Supplementary note: sequential mutations in an antibody Fv against a LysR-family transcriptional regulator from Psychrobacter

Target, LysR-family transcriptional regulator (possibly one domain of it): MSDSYVDLYGQQIDLALRYGAPKDSSLVALPIVLNNRPILCASKEYLNKIDKDIGIPTMPEDLSQHNCLRLGHDEKYLSEWTFEKAGKTKRVAVDGNRRSKDGDVVRRWAVAGKGIALKSQLDIAGDLKAGRLIEVELDGWQVANYPLYLICPERRLIDPLFNAVKEYLIERVEQVLR

Starting antibody Fv, heavy-chain then light-chain variable domain: VH: QVQLVQSGAEVKKPGSSVKVSCKASGGIVTELLISWVRQAPGQGLEWMGWIIPSEERINYAQKFQGRVIITADESSNTAYMELNSLKSEDTAVYYCAKITRDEGDKRSRRQVHFLDIWGQGTMVTVSS VL: DIVLTQTPLSLPVSLGDQASISCRSSQSLLNDDGDNHLHWYLQKPGQSPKLLIYKASTRASGVPDRFSGSGSGTDFTLKISRVEAEDLGVYFCSQTYQSLRATFGAGTKLELK

LysR-family proteins are bacterial regulators of gene expression. The site on this one combines helical residues (Tyr46 to Asp51, and Glu61 to Gln65) with loops around Asp53 to Met59, His66 to Asn67, Asp95 to Asn97, and Asp139. It is rich in acidic side chains, with Ile54 as an exposed hydrophobic point. Antibody residues are numbered sequentially along each chain. In the starting design, heavy-chain CDR-H2 and CDR-H3 make most of the contacts, and light-chain CDR-L1 and CDR-L3 add a few at the edge. Structures and binding outcomes alike are plausible estimates from a structure prediction model; nothing here is measured.

1. The mutant carries the heavy-chain mutation R57T, and its predicted binding is greatly reduced. In the starting design, which remains the working design, heavy-chain Arg57 in CDR-H2 reaches the target with its side chain, hydrogen bonding to the backbone of Gln65 and lying against His66, Asn67 and Asn97. The prediction finds no dependable placement for Thr57. A likely reason is size: threonine is too short to replace these contacts.

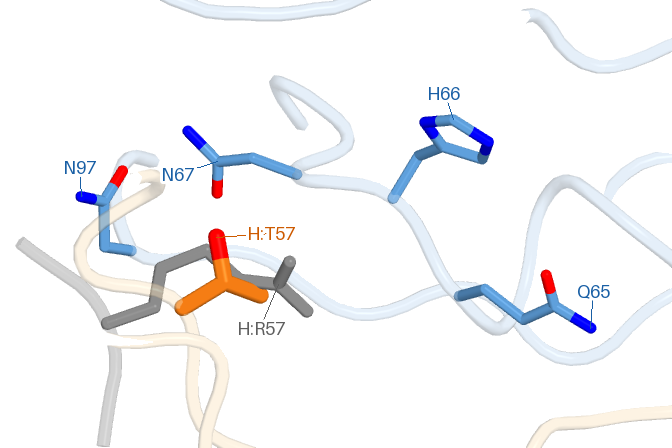
Close-up of heavy-chain R57T, with the old side chain in gray, the new one in orange, and target residues Gln65, His66, Asn67 and Asn97 in blue. Throughout, dashed lines are the polar contacts of just the one model drawn; the discussion ignores those that don't recur across predictions.

2. Heavy-chain E31M/R57D is predicted to be very harmful, and the working design is kept. Heavy-chain Glu31, in CDR-H1, has no steady target contact beforehand, whereas Arg57 makes the contacts with Gln65, His66, Asn67 and Asn97 described above. Neither new residue is placed dependably. Aspartate is short and reverses the charge at position 57, which probably suits this acidic target poorly, but the two mutations are not tested separately here.

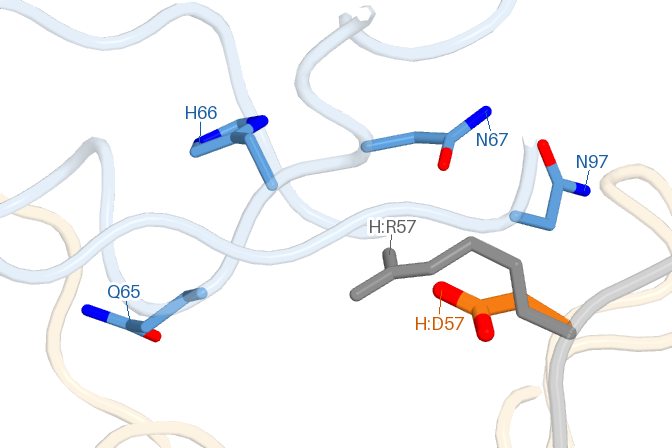
Close-up of heavy-chain R57D laid onto the earlier design's pose, with target residues Gln65, His66, Asn67 and Asn97.

3. Heavy-chain E55I/H113F comes out ahead in the prediction and becomes the working design. In CDR-H2, Glu55 contacts target Tyr46 but sits close to the like-charged Asp53; Ile55 instead rests against Tyr46, Ile50 and His66. In CDR-H3, His113 hydrogen bonds to Gln65 and the backbone of Ile54, while Phe113 keeps only the contact with Ile54's side chain. Some Arg57 contacts disappear. The gain may come from more hydrophobic contact, though the pair cannot be credited separately.

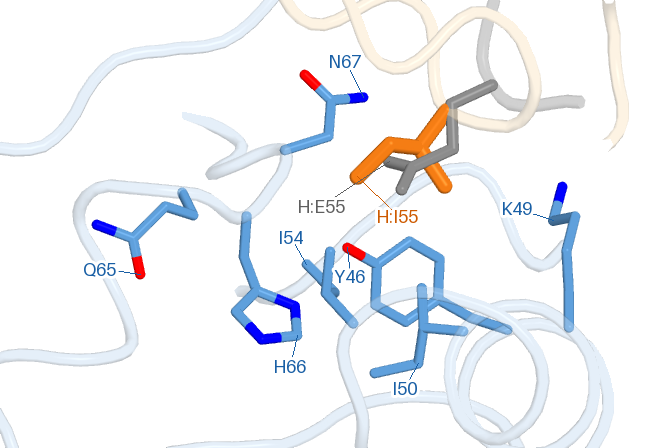
Close-up of heavy-chain E55I, with target residues Tyr46, Lys49, Ile50, Ile54, Gln65, His66 and Asn67.

4. With heavy-chain E56Y/R110L, predicted binding is reduced, so neither mutation is carried forward. Glu56 in CDR-H2 hydrogen bonds to target Asn97; Tyr56 still touches Asn97 but without that bond. Arg110 in CDR-H3 forms a salt bridge with target Asp62 and lies on Met59, while Leu110 makes only faint contact with Thr58 and Met59. Loss of a positive charge facing an acidic residue is a plausible cause, but the mutations are made together and the share of each is unknown.

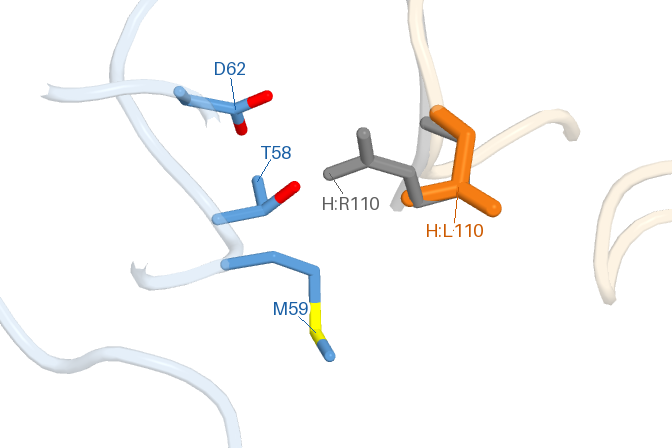
Close-up of heavy-chain R110L, with target residues Thr58, Met59 and Asp62.

5. The light-chain mutation S99Y leaves predicted binding essentially unchanged, and the working design stays in place. Ser99, in CDR-L3, has only a slight contact with target Gln65. Tyr99 is much larger: it lies against Glu61, Asp62 and Gln65 and hydrogen bonds to Asp62. Nearby, however, light-chain Gln98 loses its contact with Glu61, and heavy-chain Arg110 moves its salt bridge from Asp62 to Glu61. The new contacts may simply be offset by this reshuffling.

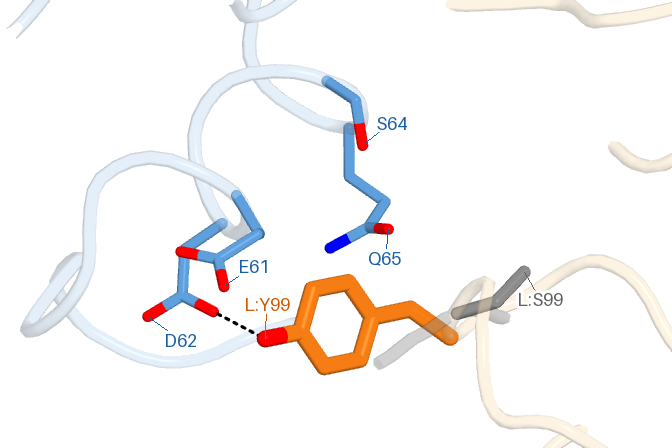
Close-up of light-chain S99Y, with target residues Glu61, Asp62, Ser64 and Gln65.

6. Heavy-chain I52T combined with light-chain L100R is predicted to be harmful, by a large margin, and is not adopted. Both original residues rest against target Ile54: Ile52 from CDR-H2 and Leu100 from CDR-L3, which also touches Gln65. Thr52 retains only a trace of the Ile54 contact, and Arg100 exchanges it for a hydrogen bond to Gln65. Putting more polar side chains around a hydrophobic residue probably costs binding, though which mutation matters more is not resolved.

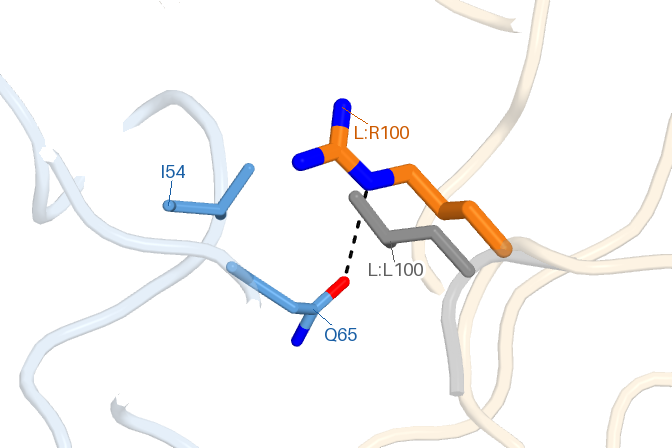
Close-up of light-chain L100R, with target residues Ile54 and Gln65.

7. The heavy-chain mutation L33H comes out behind in the prediction, leaving the working design as it was. Leu33 in CDR-H1 lies against target Asp53 and Ile54. His33 keeps both contacts and adds a hydrogen bond to Asp53, so the local picture looks favorable. Elsewhere, though, heavy-chain Ile55 loses its contacts with Tyr46 and Ile50. That lost hydrophobic contact may outweigh the new bond.

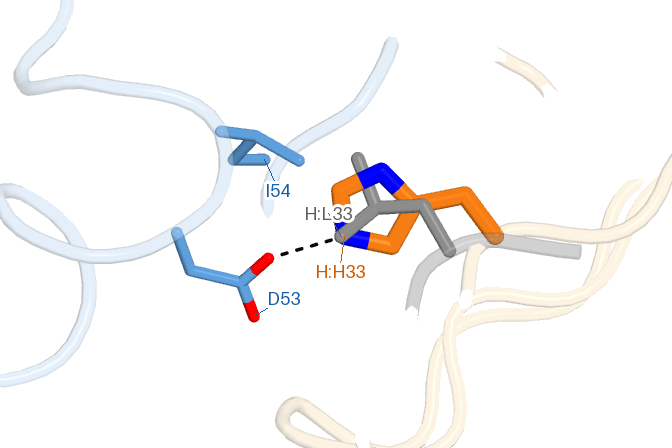
Close-up of heavy-chain L33H, with target residues Asp53 and Ile54.

8. For the heavy-chain mutation F113N, predicted binding falls sharply, and Phe113 stays in the working design. This CDR-H3 phenylalanine rests against target Ile54, while Asn113 makes no steady contact with the target at all. Heavy-chain Arg109 also loses a backbone hydrogen bond to Thr58 and its contact with Asp139. Asparagine is smaller and polar, so it is probably a poor partner for the isoleucine.

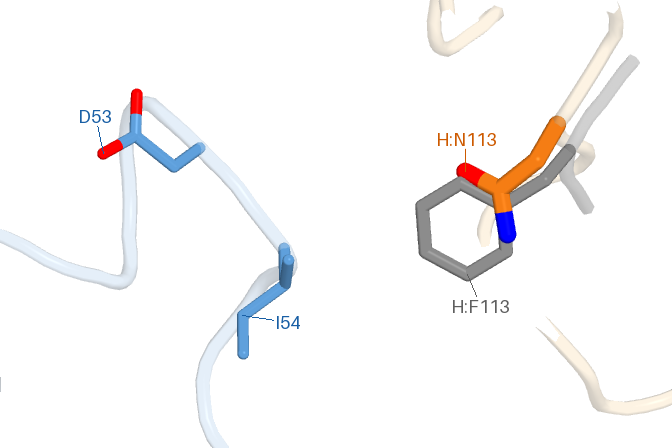
Close-up of heavy-chain F113N, with target residues Asp53 and Ile54.

9. The heavy-chain mutation I52V is predicted to be helpful and is carried into the working design. Val52, like Ile52 before it, sits in CDR-H2 against target Ile54. The mutation removes a single methylene group and preserves the hydrophobic character. Around it, Arg101 gains a hydrogen bond to the backbone of Asp53, while Arg109 loses contact with Asp139 and Arg110 loses its salt bridge with Asp62. These mixed changes do not clearly explain the improvement.

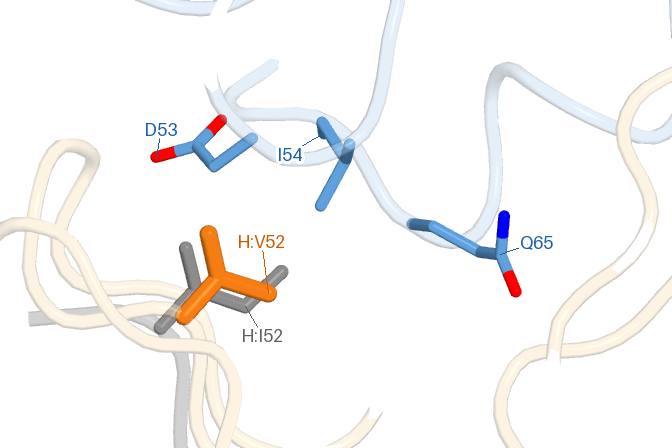
Close-up of heavy-chain I52V, with target residues Asp53, Ile54 and Gln65.

10. The light-chain mutation Q98P is predicted to be harmless, with binding about level, and the working design is retained. Gln98, in CDR-L3, makes only a light contact with target Glu61; Pro98 sits against the same residue more fully. In exchange, heavy-chain Ile55 loses its contact with Ile50. Small changes at this edge of the interface seem to matter little.

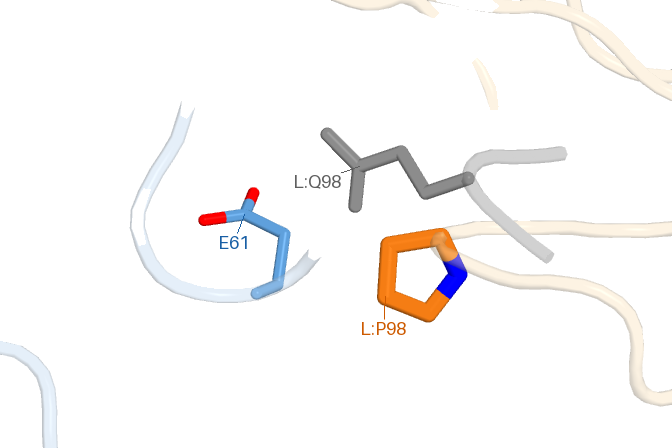
Close-up of light-chain Q98P, with target residue Glu61.

11. The heavy-chain mutation R57T, now made in the improved background, again greatly reduces predicted binding and is dropped. Here Arg57 hydrogen bonds through its side chain to the backbone of target Ser64 and His66 and lies against His66, Asn67 and Asp95. Thr57 is placed this time, but keeps only one hydrogen bond, to the backbone of Asn67. The short, uncharged side chain probably cannot span the region that arginine covers.

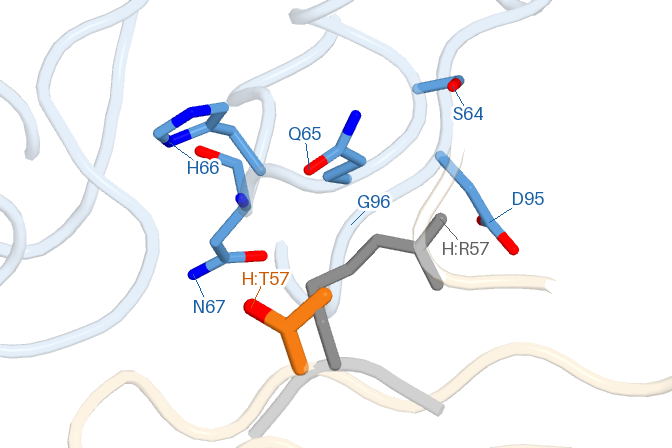
Close-up of heavy-chain R57T in the later working design, with target residues Ser64, Gln65, His66, Asn67, Asp95 and Gly96.

12. The heavy-chain mutation R101H is predicted to be strongly harmful, so Arg101 remains. From CDR-H3, this arginine hydrogen bonds to the backbone of target Asp51 and Asp53 and lies against Ile54 and Gly55. His101 has a single hydrogen bond instead, to the backbone of Lys52. Histidine is shorter and carries less positive charge, a likely disadvantage beside two aspartates. New contacts made by Arg109, Arg110 and light-chain Leu100 do not compensate.

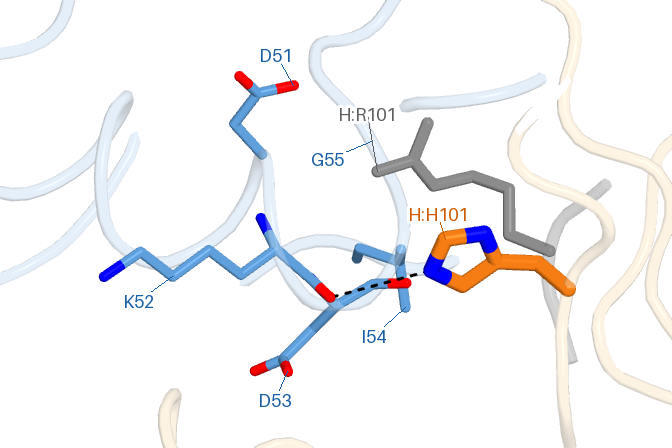
Close-up of heavy-chain R101H, with target residues Asp51, Lys52, Asp53, Ile54 and Gly55.

13. With the light-chain mutation D33Y, predicted binding is unchanged, and the working design is not replaced. Asp33 in CDR-L1 has no steady target contact. Tyr33 rests on target Met59 and hydrogen bonds to Asp139, and two salt bridges appear elsewhere, from heavy-chain Glu31 to Lys52 and from light-chain Asp32 to Lys90. Heavy-chain Arg110 gives up its own contact with Met59. Why so many gains bring no benefit is not evident from the contacts.

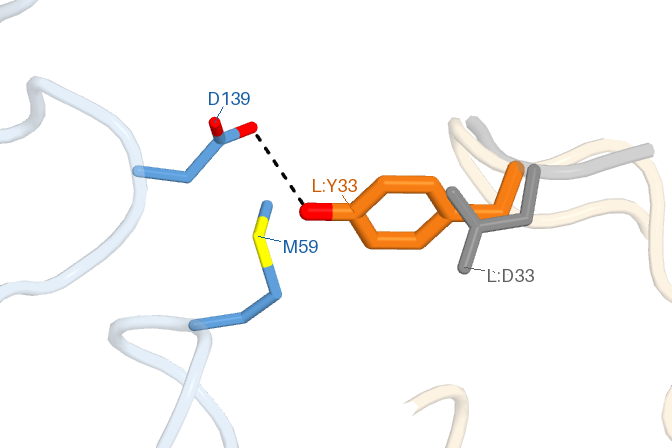
Close-up of light-chain D33Y, the old binder laid onto the new pose, with target residues Met59 and Asp139.

14. The heavy-chain mutation S108G has no appreciable effect on predicted binding, and Ser108 is kept. This CDR-H3 serine makes no steady contact with the target, and Gly108 comes only marginally near Met59 and Asp139. Heavy-chain Ile55 loses its contact with Ile50. Since the serine side chain contributes little at the interface, its removal is understandably tolerated.

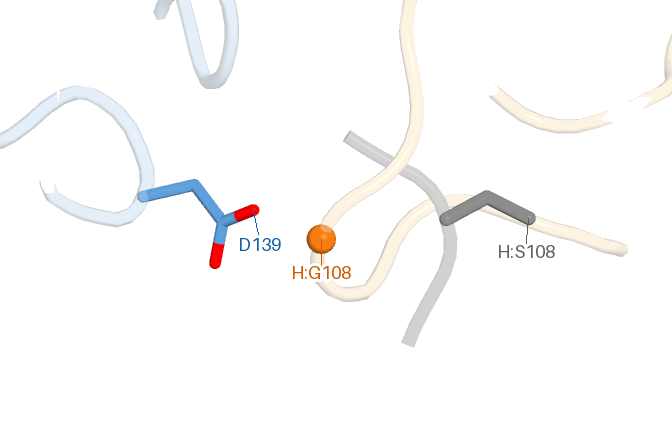
Close-up of heavy-chain S108G, the old binder laid onto the new pose, with target residue Asp139.

15. The heavy-chain mutation R57K is neither better nor worse in the prediction, and the working design keeps its arginine. Lys57 touches target Gln65 and His66, hydrogen bonds through its side chain to the backbone of His66 and Asp95, and forms a salt bridge with Asp95. Arg57 had bonded to the backbone of Ser64 and His66. Lysine is also long and positively charged, which probably explains why it can stand in here.

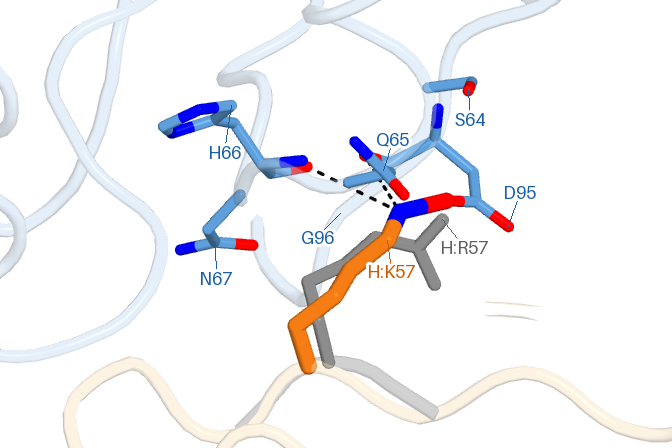
Close-up of heavy-chain R57K, with target residues Ser64, Gln65, His66, Asn67, Asp95 and Gly96.

16. The heavy-chain mutation L33N improves predicted binding and enters the working design. Leu33 touches target Asp53 and Ile54; Asn33 gives up those contacts for a hydrogen bond to Asp53. Light-chain Leu100 now rests on Ile54, while Arg57 loses Asn67 and Arg101 loses Gly55. A polar side chain plausibly suits the aspartate. His33 made that bond too, yet with lost Ile55 contacts that are not seen here.

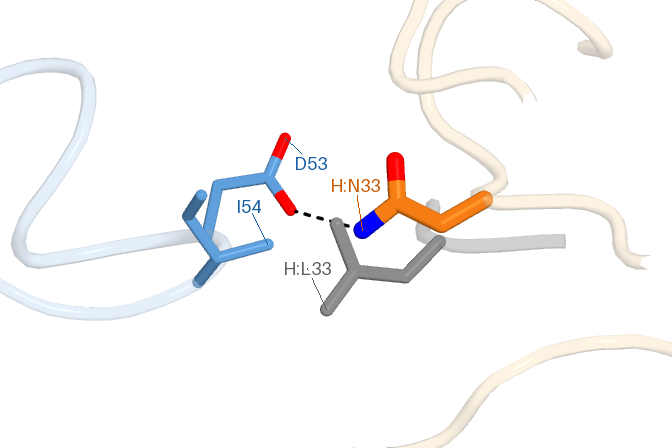
Close-up of heavy-chain L33N, with target residues Asp53 and Ile54.

The best design overall is this last one, with heavy-chain L33N/I52V/E55I/H113F relative to the start. Its predicted binding is far better than that of the starting design.

Final design, heavy-chain then light-chain variable domain: VH: QVQLVQSGAEVKKPGSSVKVSCKASGGIVTELNISWVRQAPGQGLEWMGWIVPSIERINYAQKFQGRVIITADESSNTAYMELNSLKSEDTAVYYCAKITRDEGDKRSRRQVFFLDIWGQGTMVTVSS VL: DIVLTQTPLSLPVSLGDQASISCRSSQSLLNDDGDNHLHWYLQKPGQSPKLLIYKASTRASGVPDRFSGSGSGTDFTLKISRVEAEDLGVYFCSQTYQSLRATFGAGTKLELK

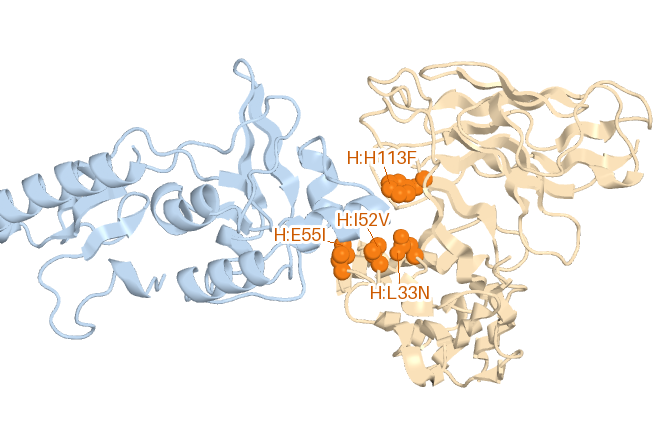
The whole final complex, with the target in pale blue, the binder in pale orange, and the side chains that differ from the start as orange spheres.

What the predictions favor at this site is a heavy chain that pairs long, positive side chains with a small hydrophobic cluster. Position 57 needs a long cation: arginine and lysine are equivalent, threonine fails in two backgrounds, and aspartate fails alongside E31M. Position 101 favors arginine over histidine, beside target Asp51 and Asp53. Around target Ile54, position 113 wants a large hydrophobic residue rather than asparagine, and position 52 prefers valine to isoleucine; threonine there does badly, but only together with light-chain L100R. Isoleucine at 55 is favored in combination with Phe113, so its own share is uncertain. At position 33, asparagine facing Asp53 is preferred to leucine, and histidine is worse than leucine, so a hydrogen bond to Asp53 is not sufficient by itself.

Glu56 and Arg110 are best left alone, although only their joint replacement is tested. The changes tried at light-chain 33, 98 and 99 and at heavy-chain 108 are neutral, even where they add contacts. The main things to avoid are short or acidic replacements for Arg57, loss of Arg101, and polar groups placed against Ile54.